User: The target is the minor tail protein.

Target sequence: MANALYAKYKEKVLAGGVSWTGDNIKVALVDADDYTVNLAADEFLDDIASGAIIATSANLGSKTVTGGVADAANVTFTAVSGDISEALVIFKDTGTASTSPLIAYIDDADGLAVTPNGGDITVIWPDDGIFEL

Starting nanobody, numbered sequentially along the chain: EVQLVESGGGVVQPGRSLRLSCAASGFKFRKWAIHWVRQAPGKGLEWIGNIYGHGDTYYNPSLKSLVTISRDDSTNTLYLQMNSLRAEDTAIYYCARGEDNKAREGDYKYWGKGTLVTVSS

Predicted starting complex, target first:
């Protein structure tokens, strides 16, 4: 089941690519009014309009892949300001946007939509994990 | 109208540091990533890095240890901090904004006039 995974990420997984536990995996808080997701074609972070990204997290903590389920610690975005945010995008951060693969687009998480007010925003992942391959 | 104005260039000795500024106007500063790009005499354009509206920075891997990009949304200004300058860092330095808002390297629709940095050995 494709749980809002980018098609280009699935290609990389099948080819032996992105390491959930080993790579620098981050979450972007996204204003969906400024980003129309194309799960079939979007591949790297620079496929997302720069103004659509409201905040990004640090590397996700406690990442696991048990049973083919990608999971991690909950994520906190600190001191967030900007537009109402309706979605999350999970991506691998390589240090260069044009080579940072997109992983997952999530628009139905607890706490979305959220209007930033300068405080912290915490996203809580489902008990059974973030996504399953 | 979109305007970008670089400043802070000059002659510096090798090993020293220099901070360049780019004053931006005519667009929603928070909504756009802006690039720093340089052109050494007789060379092509070299992308240094960019900064997104929310503050994240991305760098040319070959320059990442030498430069830091930052922004001040209250003054619509971005900065390029350069450390341990070398003769090969002599160039005209530009800030540039793309035509679309995806922050792609090489998409430089709007430019300043540039600011010359000369590292005198």
């Amino acid at each position: 089941m494709a749980n809002a995974l980018y098609a280009k990420y699935k290609e990389k997984v099948l080819a032996g690519g992105v390491s959930w536990t080993g790579d620098n995996i981050k979450v972007a808080l996204v204003d969906a009014d400024d980003y129309t997701v194309n799960l079939a074609a979007d591949e790297f972070l620079d496929d997302i309009a720069s103004g659509a990204i409201i905040a990004t997290s640090a590397n996700l903590g406690s990442k696991t892949v048990t049973g083919g389920v990608a999971d991690a610690a909950n994520v906190t975005f600190t001191a967030v300001s900007g537009d109402i945010s309706e979605a999350l995008v999970i991506f691998k951060d390589t240090g260069t946007a044009s080579t940072s693969p997109l992983i997952a687009y999530i628009d139905d998480a607890d706490g979305l939509a959220v209007t930033p007010n300068g405080g912290d925003i915490t996203v809580i992942w489902p008990d059974d994990g973030i996504f399953e391959l | 109208e979109v305007q970008l104005v670089e400043s802070g260039g000059g002659v510096v000795q090798p090993g020293r540091s220099l901070r360049l500024s780019c004053a931006a106007s005519g667009f929603k500063f928070r909504k756009w990533a802006i690039h720093w790009v340089r052109q050494a005499p007789g060379k092509g354009l070299e992308w240094i890095g960019n900064i997104y509206g929310h503050g994240d920075t991305y760098y040319n891997p070959s320059l990442k240890s030498l430069v830091t990009i930052s922004r001040d949304d209250s003054t619509n200004t971005l900065y390029l901090q350069m450390n341990s300058l070398r003769a090969e860092d002599t160039a005209i330095y530009y800030c540039a904004r793309g035509e679309d808002n995806k922050a792609r390297e090489g998409d430089y629709k709007y430019w300043g006039k540039g600011t010359l940095v000369t590292v005198s050995s």

Every structure and binding outcome here comes from prediction, with nothing measured.

What does R104K do in the binder?

Model: R104K gives a large predicted gain. The arginine, in CDR3, already lies against the target's D46 and forms salt bridges with D46 and D47. Lysine keeps all of that and adds a hydrogen bond to the backbone of D46. Both side chains are positive, so the compact amine of lysine probably just fits this acidic loop better. This variant becomes the template, the design that further mutations build on.

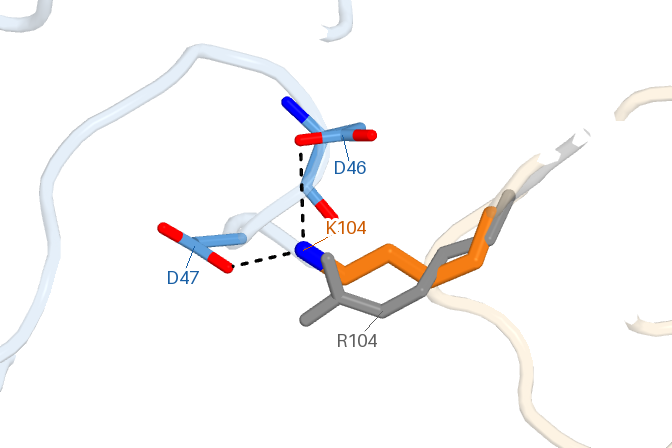
R104K beside target D46 and D47, with the old side chain in gray, the new one in orange and the target's residues in blue. Each close-up shows one of several predicted models, with close polar atoms joined by dashes; the description keeps to bonds found in a majority of the models.

User: What about N101I+E105R?

Model: The predicted effect of N101I+E105R is strongly negative. In CDR3, isoleucine keeps the backbone hydrogen bonds to target S50 and gains contact with A49, but cannot replace the side-chain bond that asparagine makes to S50. R105 bonds to target S98 as the glutamate does. The missing polar contact may matter, though the charge reversal at 105 could too. The template stays.

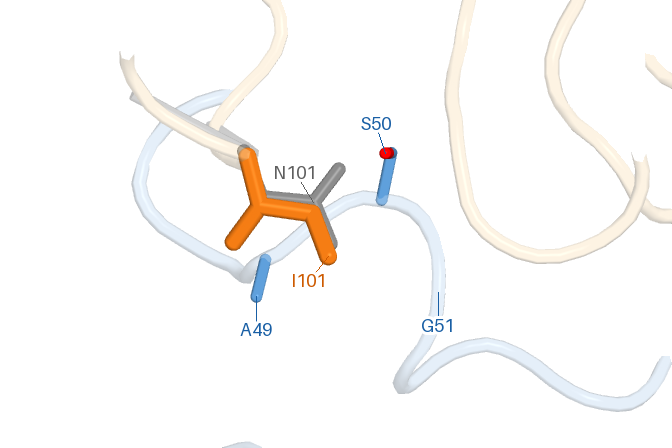
N101I with target A49, S50 and G51.

User: How does Y52W+K102H fare?

Model: Y52W+K102H brings a predicted loss. In CDR2, Y52 rests on target S50 and I53, and tryptophan also reaches L45, D46 and A97. In CDR3, histidine keeps the lysine's contact with target D47, bonds to its backbone and extends to I48 and A49. Binder H54 loses contact with target I54, but the mostly broader footprint does not explain the result. Removing a positive charge near an acidic loop is one possible cost.

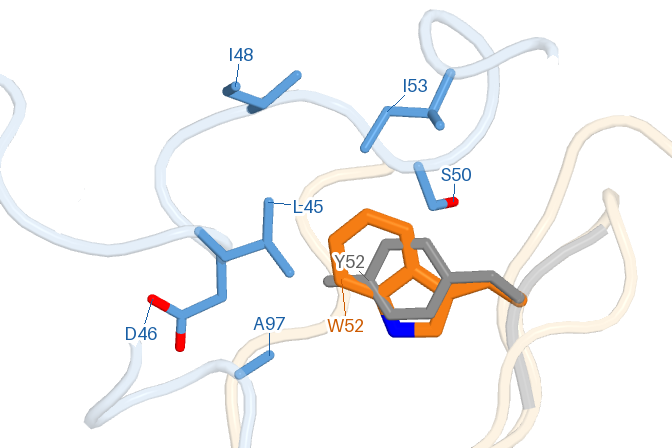
Y52W among target L45, D46, S50, I53 and A97.

User: And K102G+E105D?

Model: K102G+E105D causes a large predicted loss. Glycine has no side chain to lay against target D47, and aspartate, one carbon shorter than glutamate, loses the hydrogen bond to target S98. Binder A103 picks up contact with target D46, apparently too little to compensate. Either shortening could be responsible.

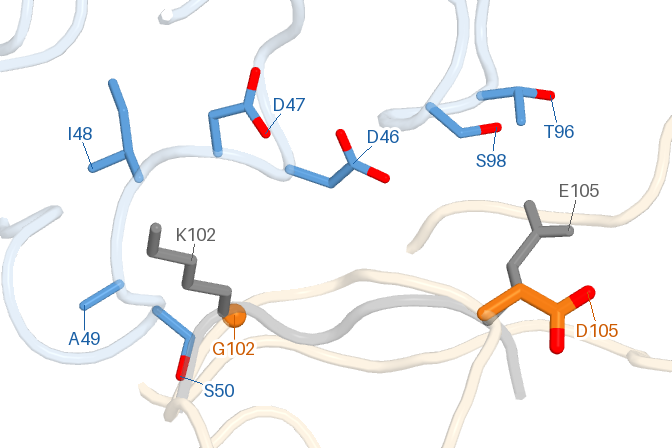
K102G+E105D near target D46, D47, S50 and S98.

User: What happens with H54V?

Model: For H54V, the predicted effect is strongly negative. This CDR2 histidine lies along target I53, I54 and A55 and hydrogen-bonds to the backbone of I53. Valine, smaller and nonpolar, touches only I54. Elsewhere, binder G53 gains a bond to target S50, while binder K31 and N101 lose bonds to target G51 and S50, respectively. The ring's reach and polarity seem to help seat the binder.

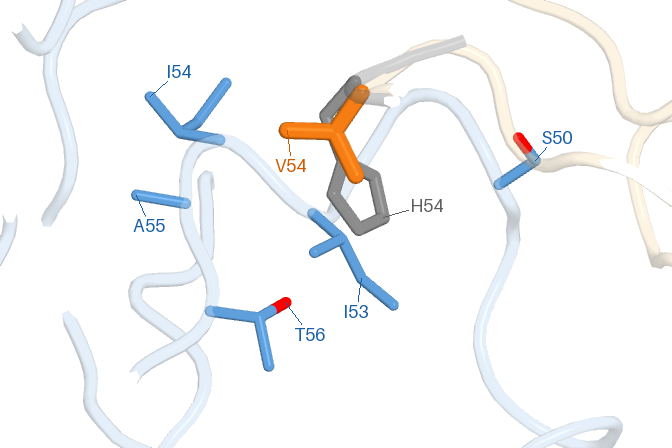
H54V alongside target I53, I54, A55 and T56.

User: What does K102H+K104V do?

Model: A large predicted loss follows from K102H+K104V. The variant has no reliable modelled placement on the target, so its contacts are unknown. In the template, both lysines engage the target's D46 and D47 loop, and valine cannot form the salt bridges of K104. Losing both charges is a plausible cause.

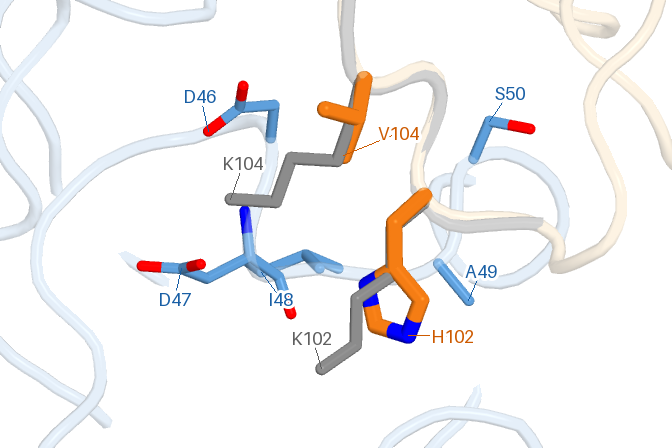
K102H+K104V with target D46 through S50.

User: How about W32F+K102H?

Model: W32F+K102H has a strongly negative predicted effect, and the binder's position becomes uncertain. W32, in CDR1, only grazes target S50, so direct contact explains little. Its large ring might support the binder's own loops, but that cannot be separated from replacing K102 beside target D47.

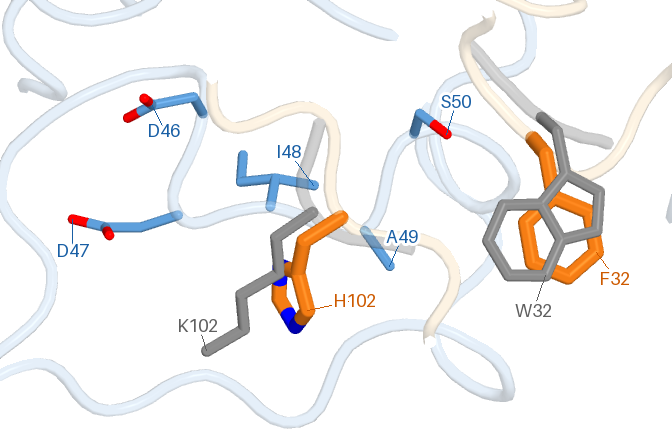
W32F+K102H near target D47, A49 and S50.

User: What comes of K28S+A103G?

Model: K28S+A103G yields a predicted gain. Position 28, in CDR1, has no stable target contact with either residue, and position 103, in CDR3, only skims the target before and after. The shifts lie elsewhere: the backbones of binder K31 and G53 gain hydrogen bonds to target S50 as that of N101 loses one. Binder K31 also gives up a bond to target G51, and H54 its contact with target I54. Glycine may let CDR3 settle differently, but the contacts give no clear cause. Both mutations join R104K in the template.

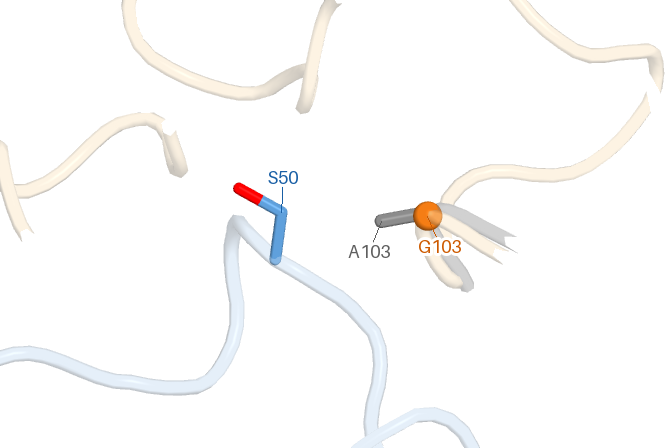
A103G beside target S50.

User: And I34T+N101D?

Model: The predicted effect of I34T+N101D is positive. Neither residue at CDR1 position 34 holds a contact with the target. D101 does what the template's asparagine does, resting on target A49 and pairing backbone to backbone with S50. Binder K31 even loses its salt bridges to target D34 and D83 and a bond to S50, so the contacts do not account for the gain. Both mutations enter the template, with neither credited alone.

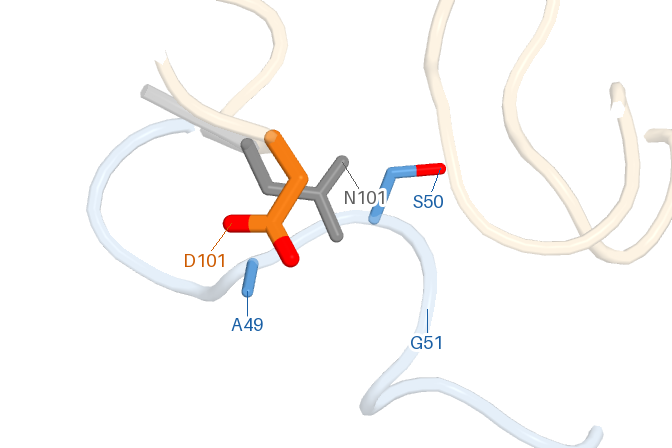
N101D with target A49, S50 and G51.

User: What about Y52F+G53E?

Model: Y52F+G53E produces a large predicted loss, with no dependable binding geometry. In the template, Y52 sits against target S50, I53 and A97, and the backbone of G53 bonds to S50. Phenylalanine removes a hydroxyl, while glutamate adds bulk and charge where there is no side chain. Crowding at 53 is plausible, although the hydroxyl may also count.

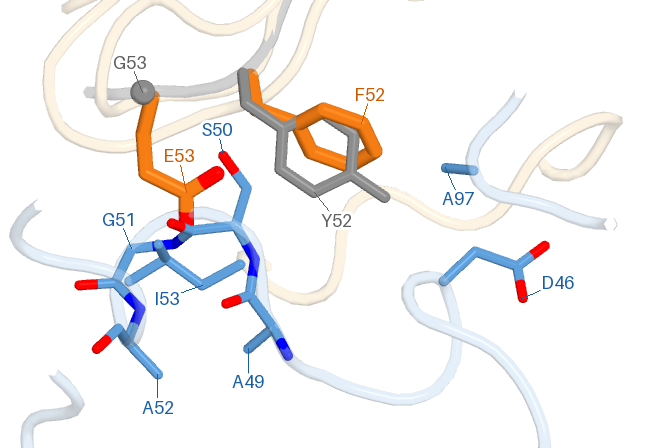
Y52F+G53E laid onto the template's pose, near target S50, I53 and A97.

User: How does K31Y+H54Y compare?

Model: K31Y+H54Y is strongly negative in its predicted effect, and no convincing complex emerges. The template's K31, in CDR1, pairs its backbone with that of target G51, while H54 now leans on target I53 and T56. Two bulky tyrosines may not fit there. Valine also fares poorly at 54, suggesting a preference for histidine, but K31Y may contribute.

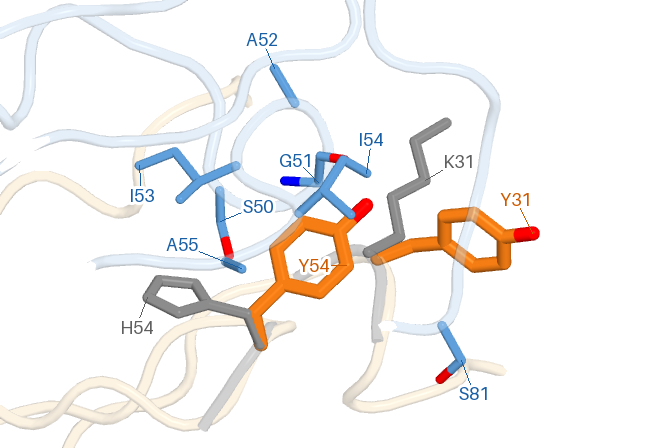
K31Y+H54Y superimposed on the template's pose, with target G51, I53, I54 and S81.

User: What is the result of Y52L+K104R?

Model: Y52L+K104R leads to a large predicted loss and leaves the docking unresolved. Leucine removes the aromatic ring that meets target S50, I53 and A97. Arginine reverses the favorable R104K mutation, which supplies the bond to the backbone of target D46. That reversal probably contributes, so the cost of leucine itself is unclear.

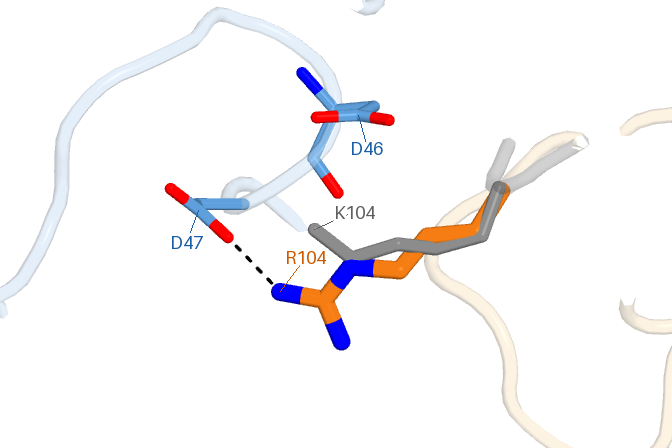
K104R beside target D46 and D47.

User: And Y52I+K102H?

Model: With Y52I+K102H, the predicted loss is large, and the binder cannot be placed with confidence. Branched isoleucine may cover target S50, I53 and A97 less well than a flat ring, and mostly neutral histidine may suit target D47 less well than lysine. Every variant containing K102H loses ground, though none tests it alone.

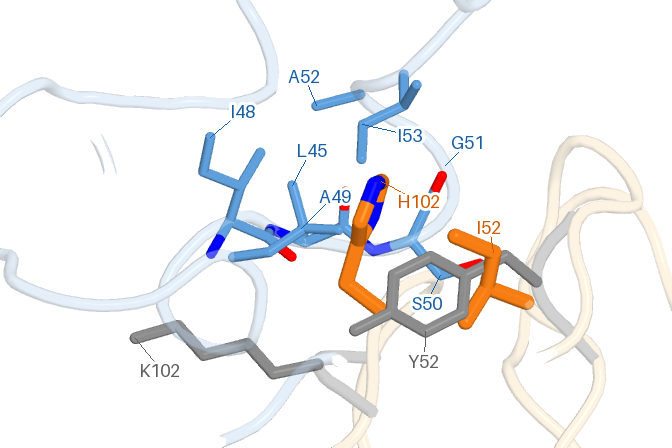
Y52I+K102H overlaid on the template's pose, near target I48, A49, S50 and I53.

User: What does R30S+K104N change?

Model: The predicted effect of R30S+K104N is sharply negative. Position 30, in CDR1, only brushes the target with either side chain. Asparagine at 104, short and neutral, loses the salt bridges to target D46 and D47 and the backbone bond, and hardly reaches D46. Binder K31 regains a salt bridge to target D83. The contacts point to K104N as the likelier cause.

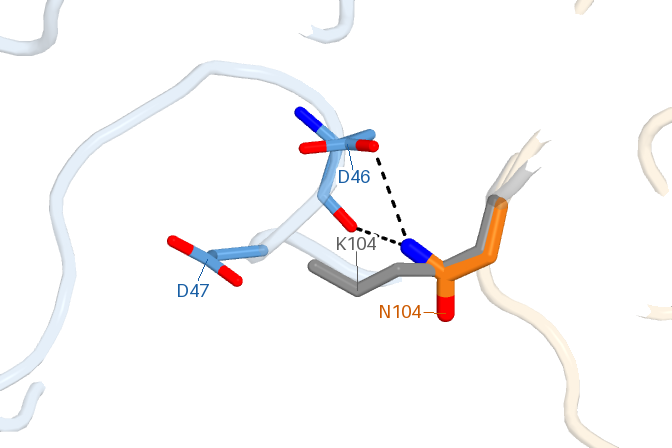
K104N with target D46 and D47.

User: How about D101N+G103Q?

Model: D101N+G103Q results in a large predicted loss, without a trustworthy arrangement of the complex. Asparagine at 101 makes the same contacts as aspartate with target A49 and S50 in an earlier template. Suspicion therefore falls on glutamine, which adds bulk near target D46 and removes glycine's flexibility, although undoing N101D may cost something too.

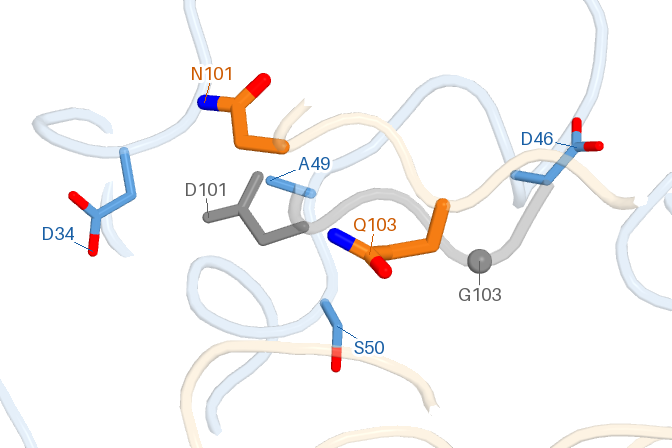
D101N+G103Q near target D34, D46, A49 and S50.

User: What happens with D101Y+K104Y?

Model: D101Y+K104Y has a heavily negative predicted effect, and its contacts cannot be read reliably. Tyrosine at 104 lacks the charge to pair with target D46 and D47. At 101, a large ring might disturb the close backbone pairing with target S50.

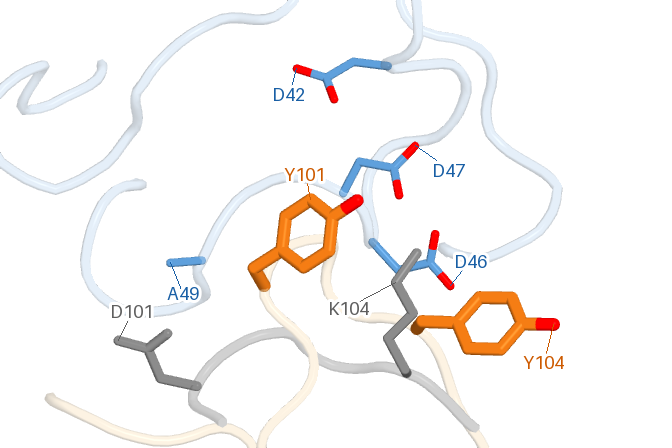
D101Y+K104Y placed on the template's pose, with target D42, D46, D47 and A49.

User: And K102S?

Model: K102S gives a predicted loss. Lysine lies against target D47, whereas serine makes only glancing contact with D46, A49 and S50. Binder D101 also loses contact with target A49, although K31 gains a backbone bond to target S50. This single mutation suggests that lysine's length, charge or both are useful here, even without a salt bridge. The template is unchanged.

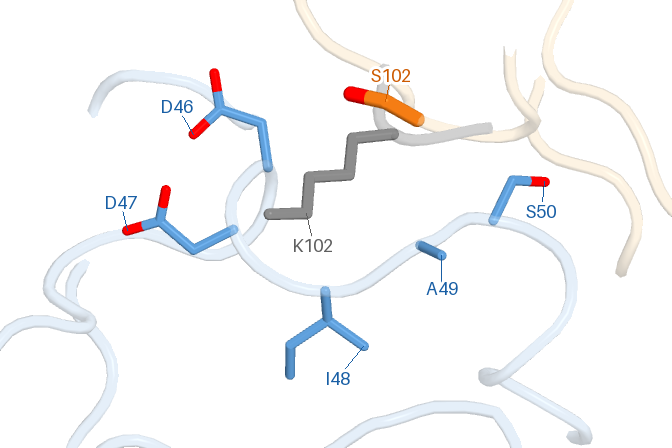
K102S alongside target D46 through S50.

User: Which design ranks highest, and what does this target want from a binder?

Model: The best design carries K28S+I34T+N101D+A103G+R104K, a large predicted gain over the start, and its interface is modelled with confidence.

Its sequence is: EVQLVESGGGVVQPGRSLRLSCAASGFSFRKWATHWVRQAPGKGLEWIGNIYGHGDTYYNPSLKSLVTISRDDSTNTLYLQMNSLRAEDTAIYYCARGEDDKGKEGDYKYWGKGTLVTVSS

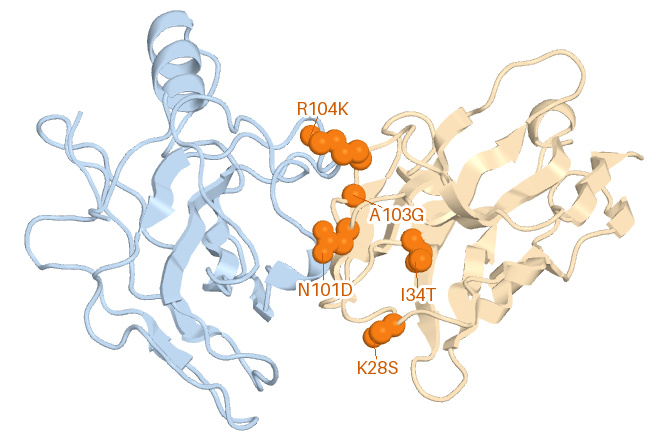
The whole final complex, with the target in pale blue, the binder in pale orange and side chains that differ from the start as orange spheres.

The predictions favor two CDR3 lysines facing the target's acidic loop. K104 pairs with target D46 and D47 and outperforms even arginine, while K102 rests against D47. Nearby, binder E105 reaches target S98.

In CDR2, they favor Y52 against target S50, I53 and A97, and H54 against target I53 and T56. Binder Y58 covers target L45 and G95 through A97, with W47, D56 and Y59 adding contacts, though no variant tests these four.

Target S50 and G51 are held by the binder's backbone at K31, A33, G53 and D101. Small residues appear to suit this close approach, with glycine at 53 and 103 and aspartate at 101, although that evidence comes from paired mutations.

The predictions argue against replacing either CDR3 lysine or putting valine at 54 and, less certainly, against replacing Y52 or adding bulk at 53, 101 or 103. Extra contacts alone do not ensure a predicted gain.